Student: The target is methylenetetrahydrofolate reductase from SAR202 cluster bacterium Io17-Chloro-G9: MDEGADFLVSQLFYDNTDFFKFLDRAEKAGINVPIIPGILPILSTGQIRRFTALCGAKLPAQLDQQLEKYADDDDAARELGVEYASRQVRELWDHGVPGVHFYVLNRSYSVSKILQNLALPGH

The starting nanobody, numbered sequentially along its chain, is: QVQLVESGGGLVQAGGSLRLSCGASGTYFINIRTGWYRQASGKQRELVASISIGGSTEYADSVKGRFTISRDNAKNTVYLQMNSLKPEDTAVYYCKAGLYSRGYIRSYWGQGTQVTVSS

Folding the sequences together gives this model.
Amino acid sequence: MDEGADFLVSQLFYDNTDFFKFLDRAEKAGINVPIIPGILPILSTGQIRRFTALCGAKLPAQLDQQLEKYADDDDAARELGVEYASRQVRELWDHGVPGVHFYVLNRSYSVSKILQNLALPGH
Amino acid sequence: QVQLVESGGGLVQAGGSLRLSCGASGTYFINIRTGWYRQASGKQRELVASISIGGSTEYADSVKGRFTISRDNAKNTVYLQMNSLKPEDTAVYYCKAGLYSRGYIRSYWGQGTQVTVSS
Repeated sequence: MDEGADFLVSQLFYDNTDFFKFLDRAEKAGINVPIIPGILPILSTGQIRRFTALCGAKLPAQLDQQLEKYADDDDAARELGVEYASRQVRELWDHGVPGVHFYVLNRSYSVSKILQNLALPGH
Repeated sequence: QVQLVESGGGLVQAGGSLRLSCGASGTYFINIRTGWYRQASGKQRELVASISIGGSTEYADSVKGRFTISRDNAKNTVYLQMNSLKPEDTAVYYCKAGLYSRGYIRSYWGQGTQVTVSS
């Protein structure tokens, strides 16, 4: 998780184009260490709406609409979060990203399910 | 290994047009930004136009309204359409691409293509 100064982890994003914009800024700044996208799987509708408001991350309208169905059902919101993060990671891999960093917040369920959803090398 | 290949240069009369192409070969990279630069004899290399992955463009003042940069992500190719060419546009034109591959951002330059505009 904490690797030290030999690479960078991006800030959180729920729209992969925000990672690509981060890469553009890093290129302009002359960053020469590896850059890894940072992913936080959604745990509940309420938690993620508060977190994105606090940190300034954009919650895409389509995703927010889907989360509304489960505003009172945190288990269902968590499963939507697993599926959403799985699609994020798959798209990033298809673009040649070598790996991702998961922010787990003391919860391993979602990361375990995401890894199960993905055909990762060495599993 | 990634390589950039420029094409489309040549000799053209003033007022004419040329389209330059910069193709990137290789697999599993993200083309973050590609730019066209030019170097006239005895001068420093200067930015002509660039385009980012998000489609944002930048142009030197001397070419605004005459040159258009565009990208075709399916072909991994960036184009520079040069219209209303002037003798002062004569230069070697280079593409430069910032590519993200295997976690690293690296810059690549093409070999250059000569553009000569006769009066």

Tutor: All structures and binding effects here are predicted from modelled interfaces, not measured.

Student: Would the first round, S52R with G98A, count as affinity-maturing?

Tutor: Yes, predicted affinity improves, and this becomes the baseline. In CDR2, S52 only grazes target D24. The longer, positive R52 forms salt bridges with target D24 and E27 and a hydrogen bond to the D24 backbone, though it lies against the like-charged K28. Binder R33 gives up its own contacts with D24 and K28. In CDR3, A98 adds a methyl group against E27. Arginine suits this acidic helix face, but either substitution could contribute.

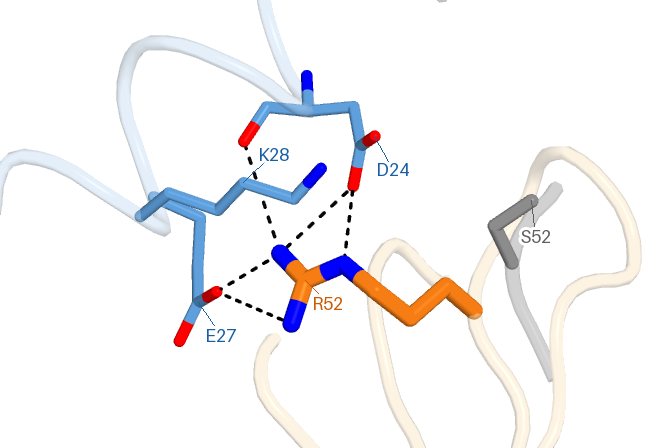
S52R beside target D24, E27 and K28, with the old side chain gray, the new one orange and target residues blue. These views use one predicted model apiece and draw its polar contacts as dashes; the text counts only contacts that most of the models share.

Student: I30L with I53Y: tighter, looser or the same?

Tutor: Tighter in the prediction, so both carry forward. In CDR1, L30 keeps the contacts with target F20 and H95 but loses L23. In CDR2, Y53 stays on F20 and leaves D24. Meanwhile, binder Y100 and G103 in CDR3 gain contacts with target G96, so the benefit may lie in how the nanobody seats itself.

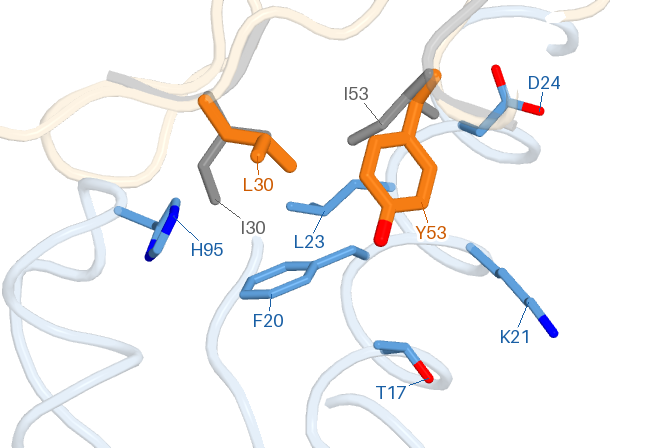
I30L and I53Y near target F20, L23, D24 and H95.

Student: Does R33G bring stronger binding than the baseline?

Tutor: No, predicted binding weakens. Glycine removes this CDR1 residue's salt bridge with target E27, and binder R52 loses its hydrogen bond to the D24 backbone. The two arginines probably support each other on the acidic patch.

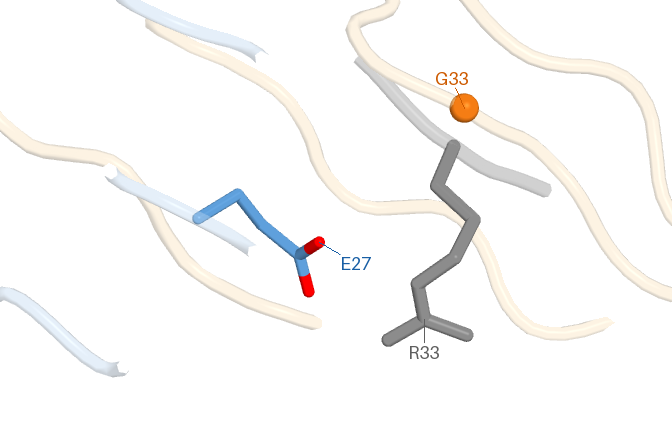
R33G beside target E27.

Student: What's the verdict on L30I?

Tutor: Unfavourable, with weaker modelled binding. Isoleucine regains target L23, and binder F29 adds a backbone hydrogen bond to H95, but Y100 and G103 lose target G96. This reversal isolates position 30: leucine is preferred, perhaps because branching farther from the backbone lets CDR3 settle better.

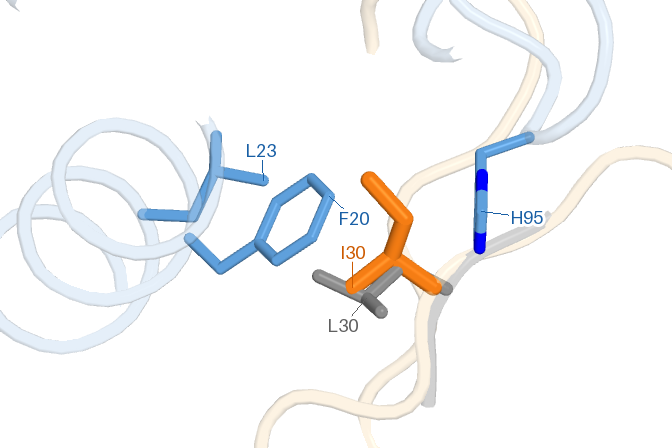
L30I among target F20, L23 and H95.

Student: Would R33M with R52Q mature affinity?

Tutor: No, predicted affinity erodes sharply. M33 rests against target E27, and Q52 hydrogen-bonds to it, but neither is charged. Their salt bridges disappear, as do the CDR3 contacts from Y100 and G103 to target G96. Neutral contact seems a poor replacement for charge pairing here.

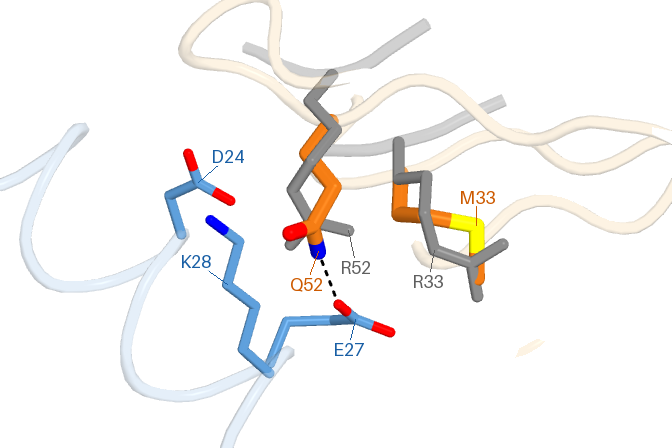
R52Q and R33M facing target D24, E27 and K28.

Student: And L30I with I32P: tighter, looser or unchanged?

Tutor: Looser, the model says. I30 again picks up target L23 while Y100 and G103 lose G96. In CDR1, P32 keeps target L23 and E27 but drops D24. Since L30I is unfavourable alone, we can't assign the loss to proline.

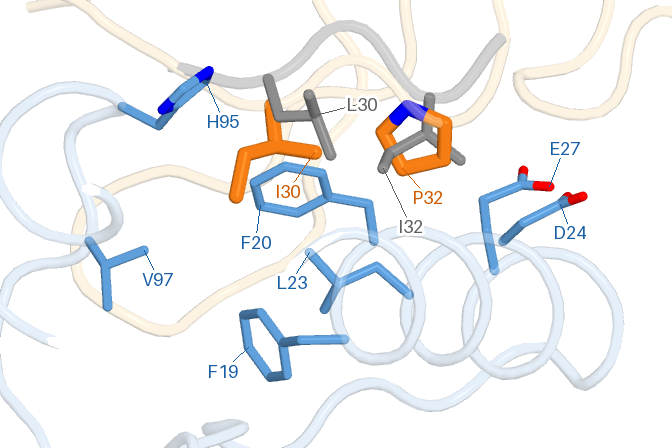
L30I and I32P near target F20, L23, D24, E27 and H95.

Student: Does Y28W with L30D strengthen binding?

Tutor: No, it is predicted to weaken. In CDR1, Y28 rests on target D94, whereas the bulkier tryptophan hardly reaches it. D30 still meets target F20 and H95, but a carboxylate is probably a poor partner for the nonpolar F20 ring. Binder R52 also loses its backbone hydrogen bond, and CDR3 loses contacts with G96.

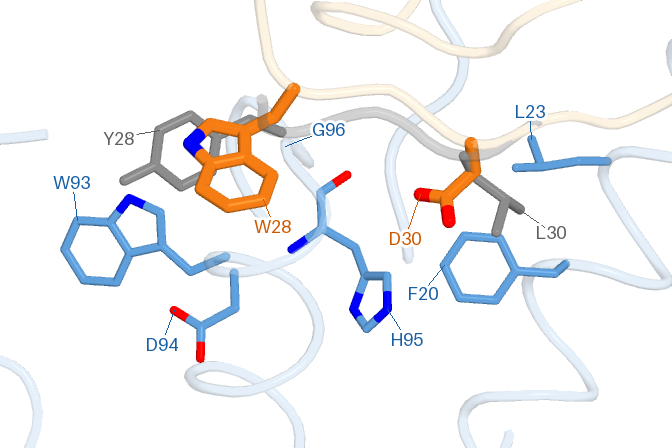
L30D and Y28W near target F20, D94, H95 and G96.

Student: What's the verdict on Y100D with G103T?

Tutor: Very unfavourable: predicted binding is much weaker, and the nanobody adopts a different pose. Y100 lies against target F19, L23, G96 and V97 and hydrogen-bonds to the I35 backbone. Aspartate gives all that up and sits near the like-charged E27. G103 makes backbone hydrogen bonds with target I35 and G96, while threonine holds no lasting contact. Together, the substitutions appear to remove the CDR3 anchor.

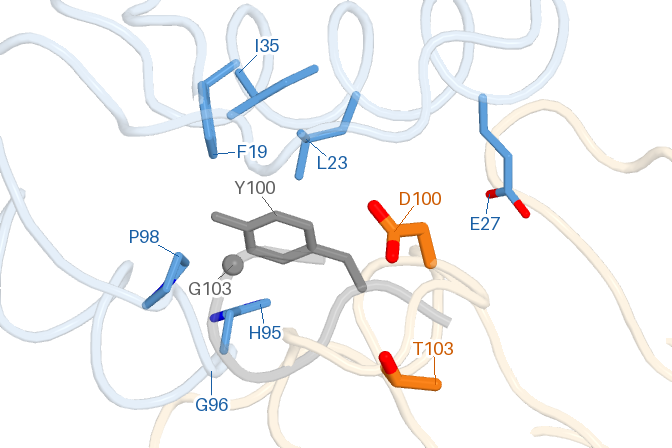
Y100D and G103T with target F19, L23, E27, I35 and G96.

Student: Is Y28G with L30I an affinity-maturing change?

Tutor: No, computed affinity falls. G28 only brushes target D94, while I30 keeps F20 and H95. Elsewhere, the R33 salt bridge, the R52 backbone hydrogen bond and the Y100 contact with target G96 all go. With L30I present, glycine's share is unclear.

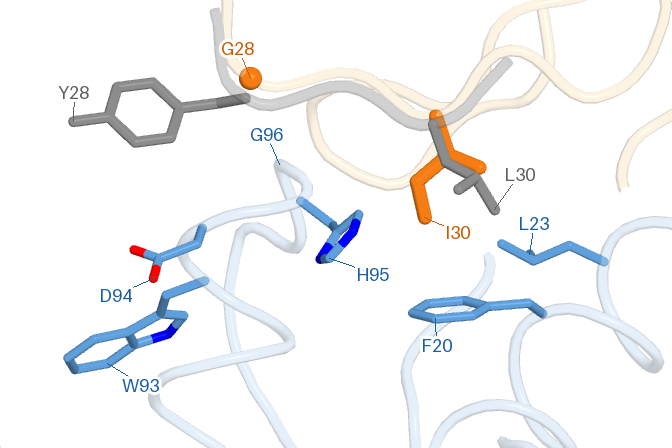
L30I and Y28G near target F20, D94, H95 and G96.

Student: Y28A alone: tighter, looser or the same?

Tutor: About the same in the prediction, so the baseline stays. Alanine touches target D94 as tyrosine does, suggesting that the ring adds little.

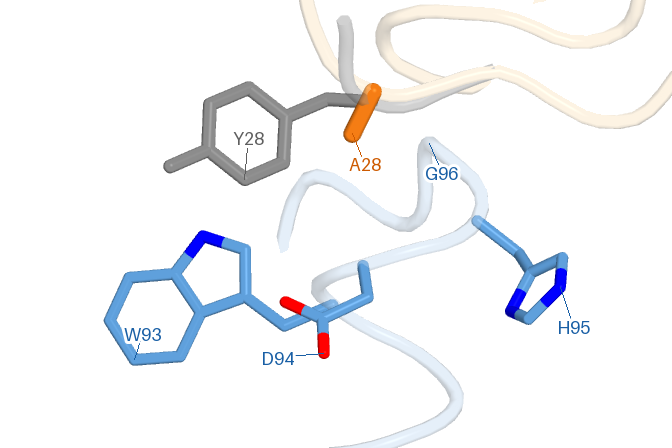
Y28A beside target W93, D94, H95 and G96.

Student: Does F29Y bind more strongly than the baseline?

Tutor: No, predicted binding roughly matches it, and we keep F29. Either ring in this CDR1 position only skims target D94, H95 and G96, and the added hydroxyl finds no steady partner there.

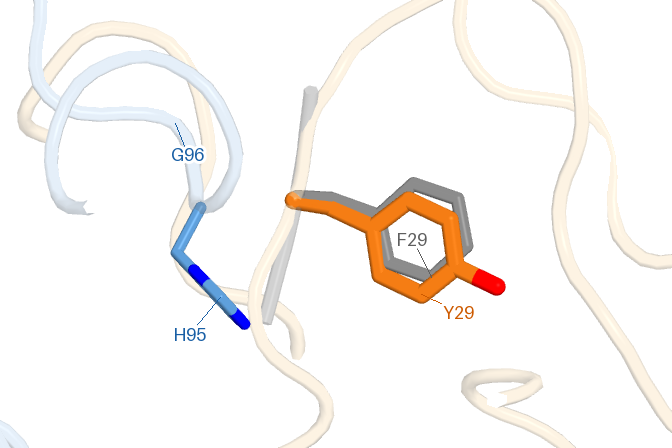
F29Y near target H95 and G96.

Student: What's the verdict on I32V?

Tutor: Neutral, with modelled binding essentially unchanged. Valine is one carbon shorter but still covers target L23, D24 and E27, so that carbon seems dispensable. The baseline keeps I32.

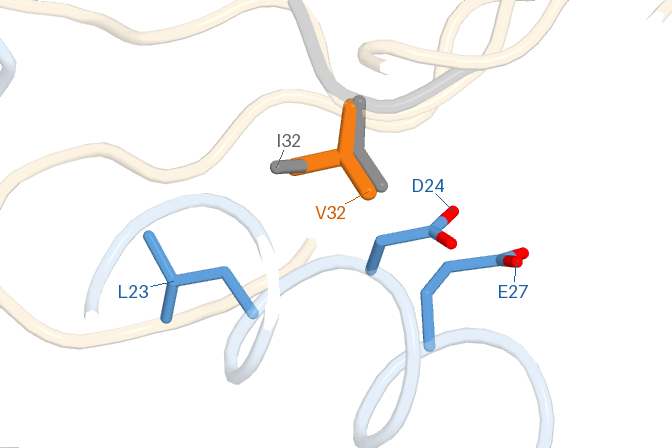
I32V against target L23, D24 and E27.

Student: Would Y28R be considered affinity-maturing?

Tutor: Yes, predicted affinity rises, and R28 joins the baseline. It keeps the contact with target D94, adds one with W93, and hydrogen-bonds to the backbones of W93 and V97. Its long side chain can carry donors to the carbonyls where this helix gives way to a loop. Those bonds probably explain the gain, as no salt bridge with D94 appears.

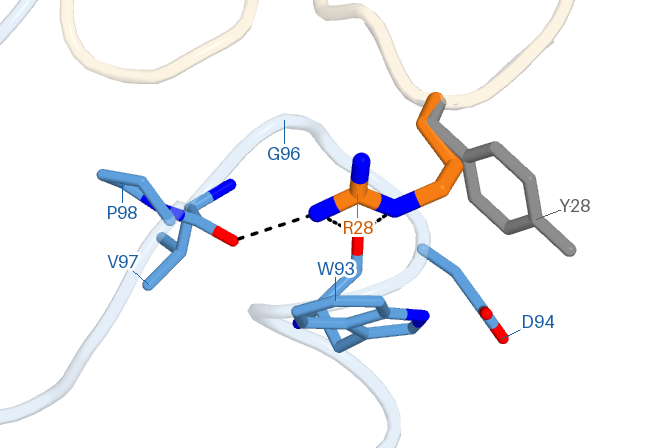
Y28R with target W93, D94, G96 and V97.

Student: Y100W with S101Q: tighter, looser or no different?

Tutor: Far looser, by the prediction. Tryptophan covers the same target residues, F19, L23, G96 and V97, but lacks tyrosine's hydroxyl and loses the hydrogen bond to I35. Position 101 in CDR3 hardly meets the target with either side chain. Binder G103 also loses its bond to G96, Y104 leaves target V33, and R52 loses its backbone hydrogen bond. The larger ring may fit poorly, though glutamine's effect isn't separated out.

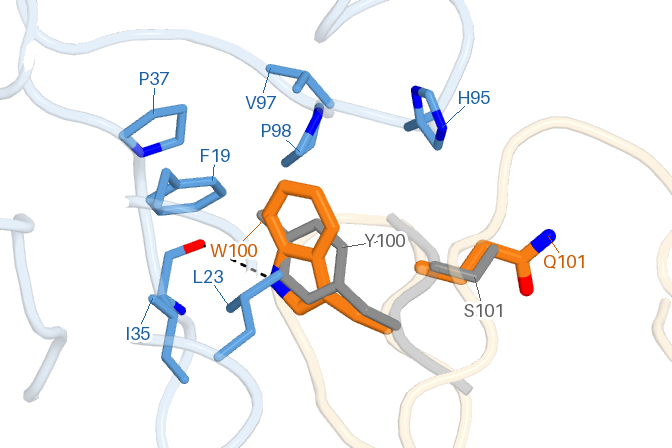
Y100W and S101Q near target F19, L23, I35 and V97.

Student: Does R28E with Y53H bring stronger binding?

Tutor: No, predicted binding weakens greatly. Glutamate cannot donate hydrogen bonds to the target's W93 and V97 carbonyls, and it puts negative charge toward D94, which it scarcely contacts. H53 stays on target F20 with a smaller, more polar ring, and R52 loses its backbone hydrogen bond. Position 28 shows the clearer change, but both substitutions may matter.

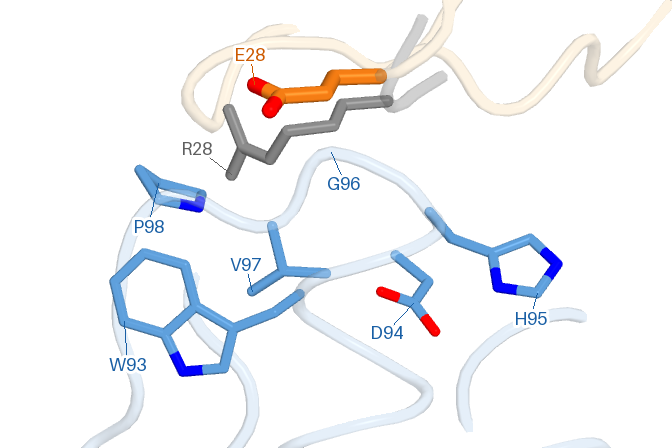
R28E near target W93, D94, G96 and V97.

Student: What's the verdict on R52G?

Tutor: Unfavourable, with weaker predicted binding. Glycine gives up the salt bridges with target D24 and E27 and the backbone hydrogen bond. Binder R33 takes up a salt bridge with D24, but apparently can't make up the loss. This shows that R52 contributes in its own right.

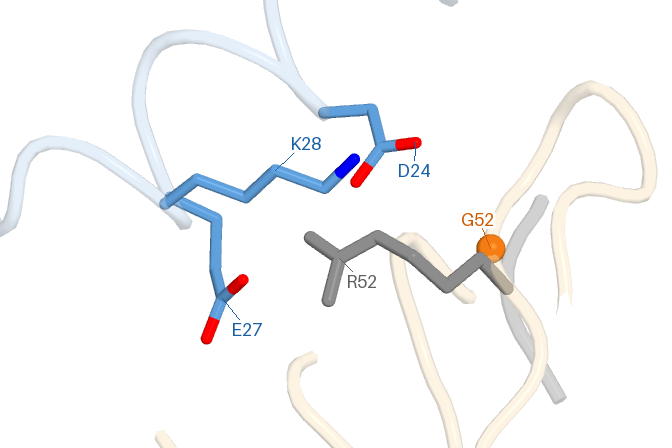
R52G beside target D24, E27 and K28.

Student: Which design comes out best overall?

Tutor: The one carrying Y28R, I30L, S52R, I53Y and G98A. It is predicted to bind far better than the start, with a confidently modelled interface: QVQLVESGGGLVQAGGSLRLSCGASGTRFLNIRTGWYRQASGKQRELVASIRYGGSTEYADSVKGRFTISRDNAKNTVYLQMNSLKPEDTAVYYCKAALYSRGYIRSYWGQGTQVTVSS

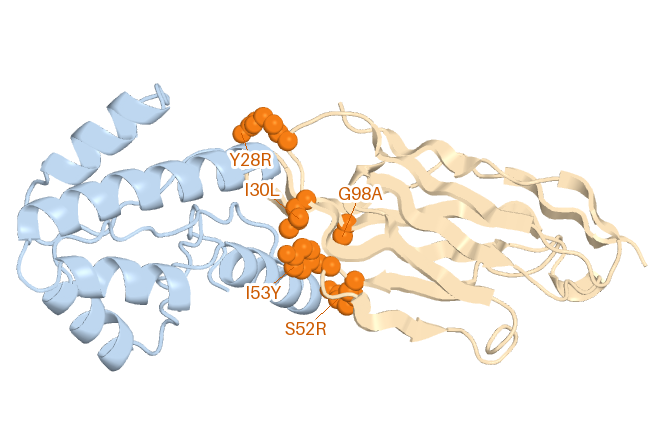
The whole final complex, with the target pale blue, the binder pale orange and side chains that differ from the start as orange spheres.

Student: So what does this target want from a binder?

Tutor: The predictions favor three things. First is positive charge facing target D24 and E27, from R52 with support from R33, although R33 only rests against E27 in the final model. Second is arginine at binder position 28, donating hydrogen bonds to the target backbone at W93 and V97. Third is a well-seated CDR3, with Y100 against target F19, L23 and V97 and bonded to I35, and G103 pairing with the I35 and G96 backbones.

Around these, leucine is favored over isoleucine at binder position 30, against target F20 and H95. Y53 and A98 come with improvements but are never tested alone. Position 29 tolerates tyrosine, and position 32 valine. The predictions argue against removing the arginines or replacing Y100 and G103 together. Acidic residues at 28, 30 or 100, and tryptophan at 100, also look unpromising, though each appears only in a pair of substitutions.